# Side chains at the interface between a minibinder and an HU protein

Our target is an HU family DNA-binding protein from an unclassified Pseudoalteromonas: MVKLKVNIKNLKTLAIAMAEQNNDFDVEKCEKAIQIILEKISNGIAKGDKTDIRQFGTITPVVYEPALRRNPATGDFVAKGYTVKAHFRPATKLKNMVA

We start from this 88-residue minibinder: SEEKEKRLRSLAREALENFEEAIREIPDGDPDFEKNVLIAALALLALAGVVDAYKKYRNGEISIDEAVRIAEEIIKEYEDLVAEILSQ

Let's walk around the site. The binder's first helix lies across a target strand bearing Ala86 and Phe88 and reaches Val98, near the target's C terminus. After a loop, its second helix meets hydrophobic target residues, including Ile37, Leu38 and Phe56. Its third runs along the target helix that carries Asn10, Thr13 and Leu14.

Every structure and binding outcome here is a computer prediction, not a measurement. We compare each mutant with the reference, meaning the best design so far.

## Phe19Met

We begin with Phe19Met, which is predicted to improve binding. In the first helix, the phenylalanine touches the target's Ile53 and Phe88, whereas methionine keeps only Phe88. Elsewhere, binder Asp28 gains target Val84 and binder Val37 gains target Ile41, so a flexible side chain may let the binder settle differently. This mutant becomes the reference.

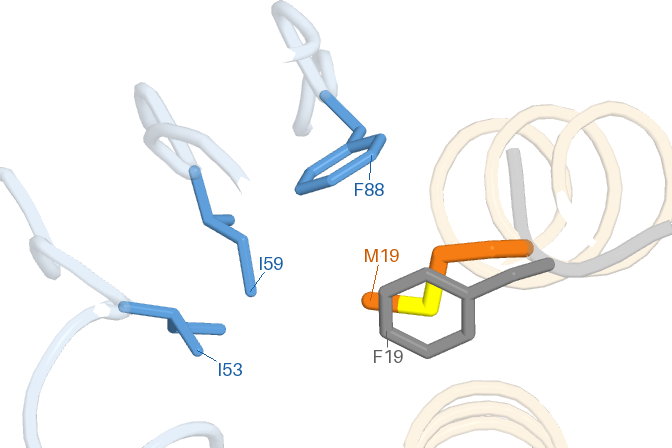
Phe19Met, with the old side chain in gray, the new one in orange, and target Ile53, Ile59 and Phe88 in blue. Dashes in these pictures mark polar contacts in a single prediction; only those that persist from model to model count as bonds in the text.

## Glu34Asp and Tyr54Leu

Together, Glu34Asp and Tyr54Leu are expected to reduce affinity sharply. Both lie in the second helix. Position 34 still only grazes the target, and leucine, like tyrosine, meets target Met97. Farther away, binder Arg13 loses its hydrogen bond to the backbone of target Val98. That loss may matter, but we cannot assign it to either substitution, and we keep neither.

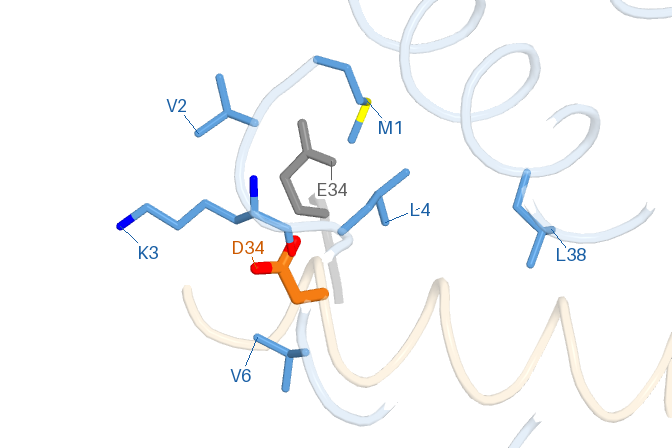
Glu34Asp near target Val2, Leu4 and Val6.

## Glu77Gln

Glu77Gln leaves predicted binding about the same. This third-helix residue rests against target Thr13 and Leu14 as either acid or amide, which suggests that its negative charge contributes little. The reference stands.

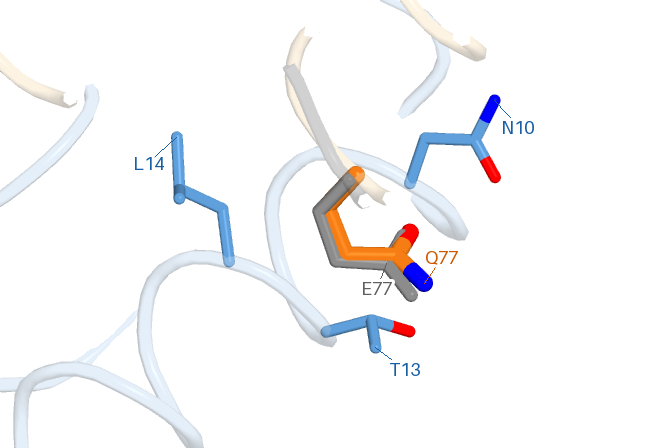
Glu77Gln beside target Asn10, Thr13 and Leu14.

## Ile23Pro and Glu77Leu

The mutant with Ile23Pro and Glu77Leu is predicted to bind far more weakly, and we set it aside. In the reference, binder Ile23 nestles among target Ile59, Ala86, His87 and Phe88, while Glu77 meets target Thr13 and Leu14. The mutant cannot be placed reliably. Proline could both remove packing and distort the first helix, although leucine's effect is not separated out.

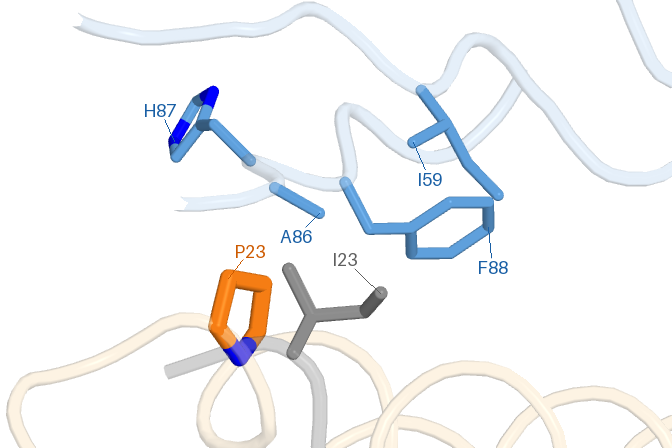
Ile23Pro with target Ile59, Ala86, His87 and Phe88.

## Glu77Arg

With Glu77Arg, expected affinity hardly moves. Arginine keeps target Leu14 and trades Thr13 for Ala17. Negative, neutral and positive side chains have now fared alike here, perhaps because each offers a run of methylene groups to the target helix. The reference keeps its glutamate.

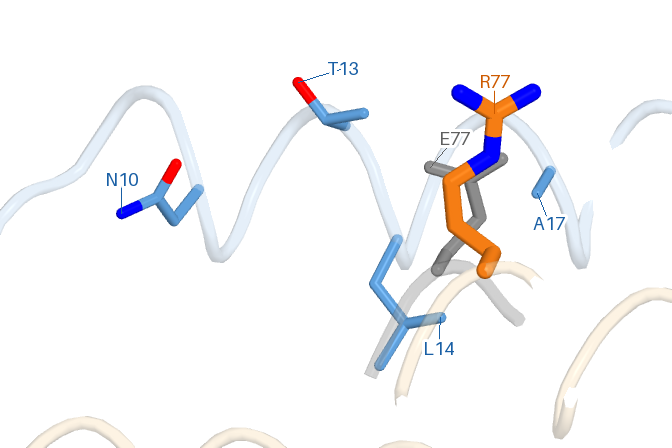
Glu77Arg alongside target Thr13, Leu14 and Ala17.

## Leu47Phe and Glu77Pro

Combining Leu47Phe with Glu77Pro is predicted to impair binding severely, so neither is kept. Binder Leu47, in the second helix, normally touches target Phe56, but we have no trustworthy arrangement for the mutant. A larger ring might crowd that spot, and proline, lacking a backbone amide hydrogen, might disrupt the third helix where it passes target Leu14.

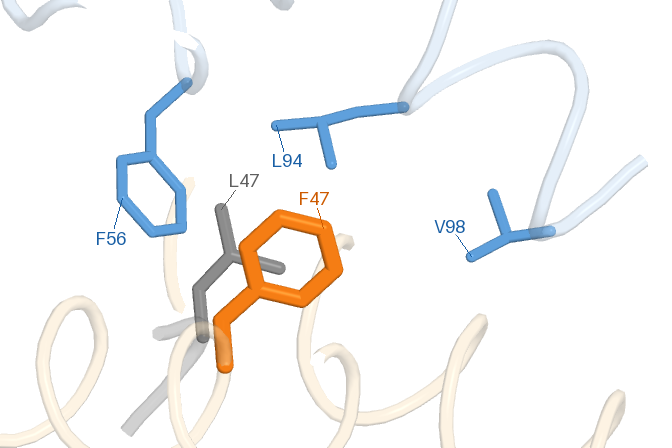
Leu47Phe with target Phe56, Leu94 and Val98.

## Tyr54Gln and Glu84Asp

Tyr54Gln with Glu84Asp is expected to reduce affinity. The binder's tyrosine lies against target Met97, which glutamine merely brushes. In the third helix, the shorter aspartate gives up glutamate's faint contact with target Asn7 and Asn10. Lost aromatic packing is a plausible cause, though the substitutions come together and the whole binder shifts. We stay with the reference.

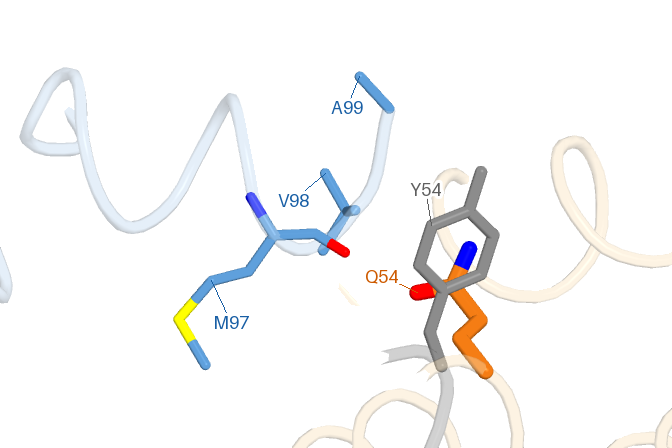
Tyr54Gln near target Met97, Val98 and Ala99.

## Arg9Trp and Glu20Val

With Arg9Trp and Glu20Val in its first helix, the design is predicted to bind much more weakly. Binder Arg9 ordinarily leans on target Val98, while binder Glu20 only skims target Phe88 and Pro90. The mutant's placement is too uncertain for contacts to explain the result, although tryptophan may fit poorly by the target's C terminus. Both substitutions are dropped.

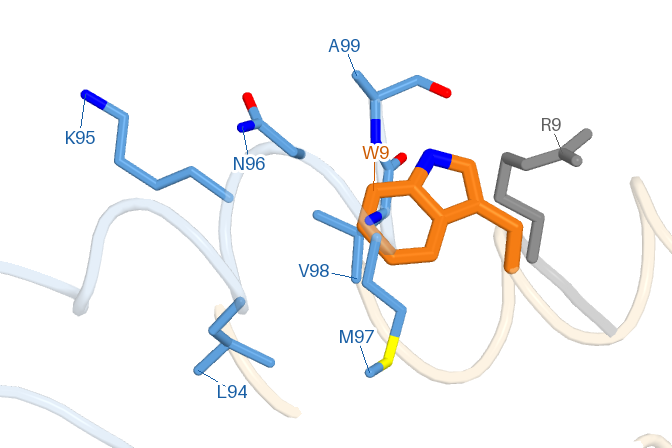
Arg9Trp, with the mutant overlaid on the reference pose, near target Met97, Val98 and Ala99.

## Leu81Ile

Leu81Ile makes no appreciable difference to predicted binding. In the third helix, isoleucine retains leucine's contacts with target Asn10 and Leu14 and picks up Thr13, which binder Glu77 releases. Either hydrophobic shape seems acceptable, and the reference is unchanged.

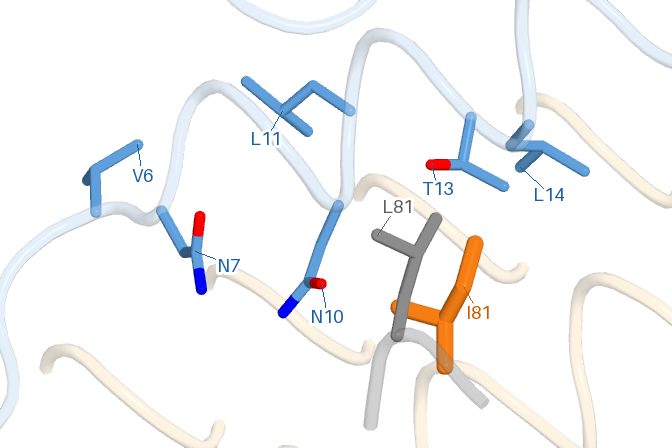
Leu81Ile beside target Asn10, Thr13 and Leu14.

## Phe33Leu

Phe33Leu is predicted to impair binding. From the second helix, phenylalanine reaches target Ser42 and Ile45, whereas leucine finds no lasting partner. Nearby, binder Val37 also loses target Ile41. Hydrophobicity alone appears insufficient without the ring's reach, and we retain phenylalanine.

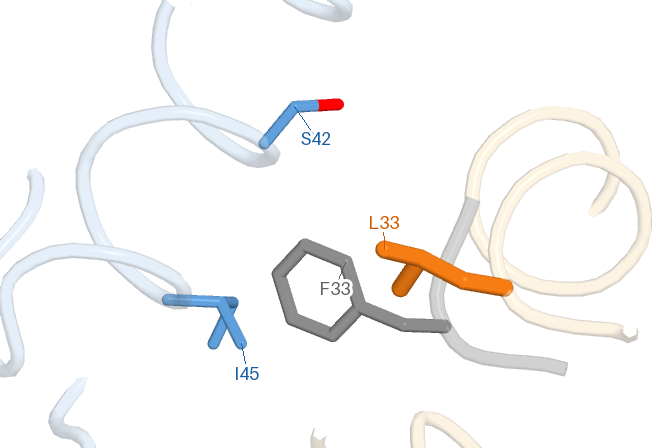
Phe33Leu with target Ser42 and Ile45.

## Lys55Ser and Lys56Tyr

The Lys55Ser and Lys56Tyr mutant is predicted to bind more weakly. In the second helix, serine loses the contact that Lys55 makes with target Met97. At binder position 56, a hydrogen bond to the backbone of target Gln21 gives way to one with Asn22. Lost packing, altered bonding or reduced positive charge could each contribute. Both lysines stay.

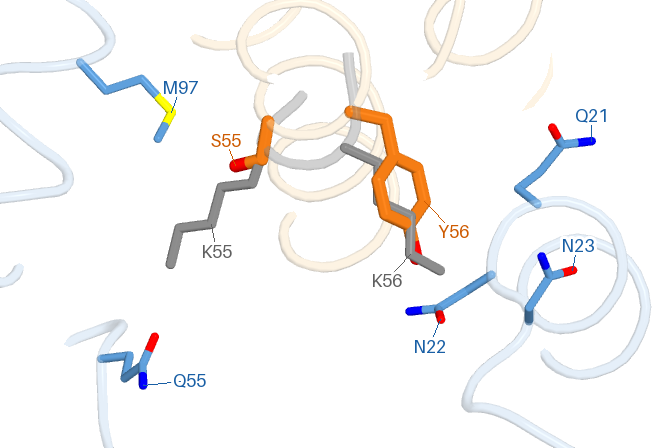
Lys55Ser and Lys56Tyr near target Gln21, Asn22, Gln55 and Met97.

## Ala12Ser and Arg13Tyr

Ala12Ser plus Arg13Tyr is expected to reduce affinity greatly, and we carry neither forward. In the reference's first helix, Ala12 lightly touches target Val98, and Arg13 hydrogen-bonds to the backbone of target Val98 and Ala99. No dependable pose emerges for the mutant. Tyrosine probably cannot reproduce arginine's spread of hydrogen-bond donors, but serine, which favors helices less than alanine, may share responsibility.

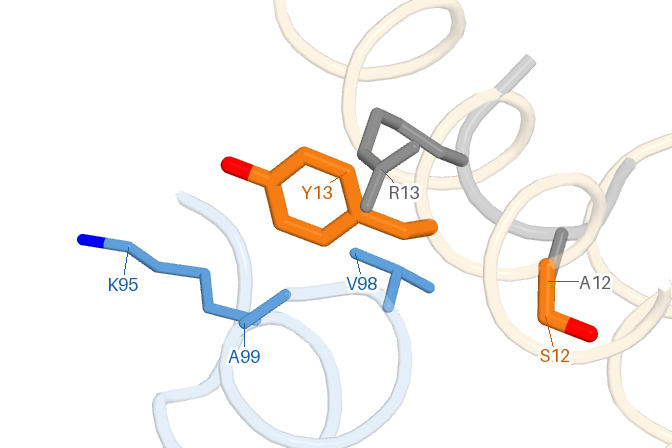
Ala12Ser and Arg13Tyr, with the mutant overlaid on the reference pose, beside target Lys95, Val98 and Ala99.

## Leu38Asp

On its own, Leu38Asp is predicted to impair binding by a wide margin. This second-helix leucine sits against Val6 and Leu38 of the target. Aspartate instead hydrogen-bonds to the backbone of target Asn7, and binder Val37 and Ala41 lose target Ile41 and Ile37, respectively. The new bond presumably cannot repay the cost of bringing a charge into a hydrophobic patch. We keep leucine.

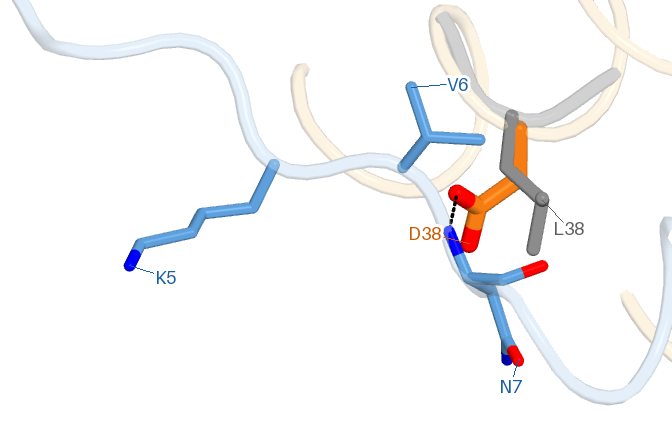
Leu38Asp, with the old binder overlaid on the new pose, near target Lys5, Val6 and Asn7.

## Ala12Phe and Leu16Asn

A mutant carrying Ala12Phe and Leu16Asn is predicted to bind far more weakly. In the reference's first helix, Leu16 sits among target Phe88, Pro90 and Leu94, while Ala12 just reaches target Val98. We cannot position the mutant well enough to read its contacts. Polar asparagine is probably a poor match for that hydrophobic cluster, and phenylalanine may be too bulky for alanine's place, but their effects cannot be told apart. Neither substitution enters the reference.

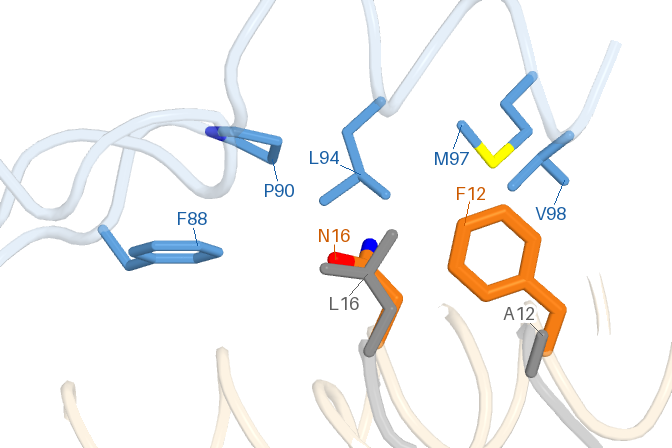
Ala12Phe and Leu16Asn with target Phe88, Pro90, Leu94, Met97 and Val98.

## Pro27Asp and Glu34Asp

Pairing Pro27Asp with Glu34Asp is expected to enhance affinity. In the binder's loop, proline scarcely reaches target Val84, while aspartate lies against Lys85, whose positive charge may suit it. Binder Asp34 now makes fuller contact with target Val2. Notice also that binder Asp28 gains a backbone-to-backbone hydrogen bond with target Val84, as though removing proline frees the loop to meet the strand.

We have seen Glu34Asp in a mutant with much weaker predicted binding, but never alone, so the credit belongs to the pair. This mutant becomes the reference.

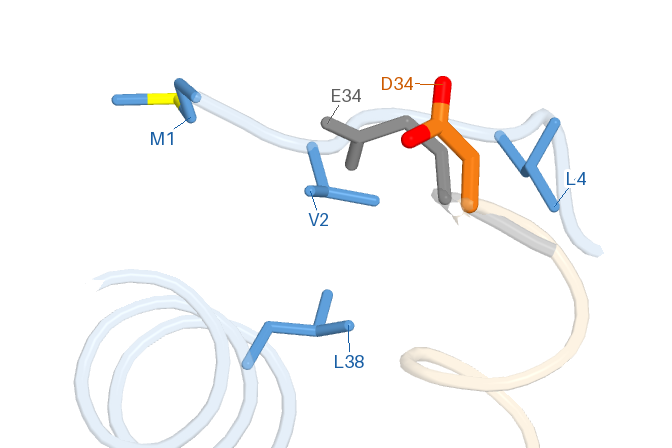
Glu34Asp with target Met1, Val2, Leu4 and Leu38.

## Glu84Thr

After Glu84Thr, predicted affinity is essentially unchanged. Glutamate only brushes target Asn7 and Asn10, while threonine settles against Asn10. Closer contact at this end of the third helix apparently adds little, and we keep the reference.

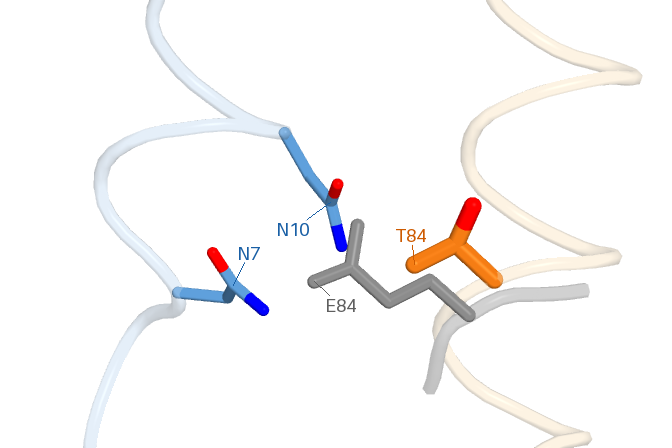
Glu84Thr beside target Asn7 and Asn10.

## Phe19Met, Pro27Asp and Glu34Asp together

The best design overall carries these three substitutions and is predicted to bind far more tightly than the starting design: SEEKEKRLRSLAREALENMEEAIREIDDGDPDFDKNVLIAALALLALAGVVDAYKKYRNGEISIDEAVRIAEEIIKEYEDLVAEILSQ

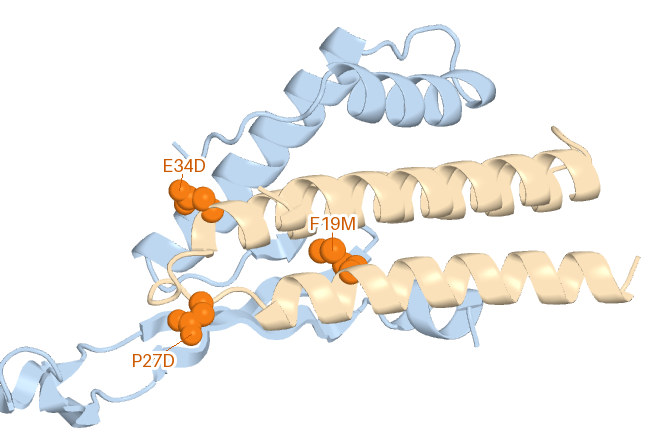
The final complex, with the target pale blue, the binder pale orange, and the Phe19Met, Pro27Asp and Glu34Asp side chains as orange spheres.

So what does this target want? The predictions favor a hydrophobic face on the binder's second helix, with phenylalanine at 33 reaching target Ile45 and leucine at 38 among nonpolar neighbors. Single substitutions support both choices. The modelled interface also uses binder Leu16 and Ile23 around target Phe88, Leu47 against target Phe56, and Tyr54 and Lys55 against target Met97. Binder Arg9, Arg13 and Lys56 supply hydrogen bonds to the target's backbone. These positions change only in pairs, so their individual importance is less certain.

Near the target's strands, the predictions favor methionine over phenylalanine at binder position 19, and a loop that bonds to target Val84, seen with aspartates at 27 and 34 together. Binder positions 77, 81 and 84 accept the single substitutions tried without clear gain. The predictions argue against charge at 38 and a smaller side chain at 33 and, more tentatively, against prolines within helices, polar replacements for hydrophobic contacts, and aromatic rings in place of the residues that bond to the target's backbone.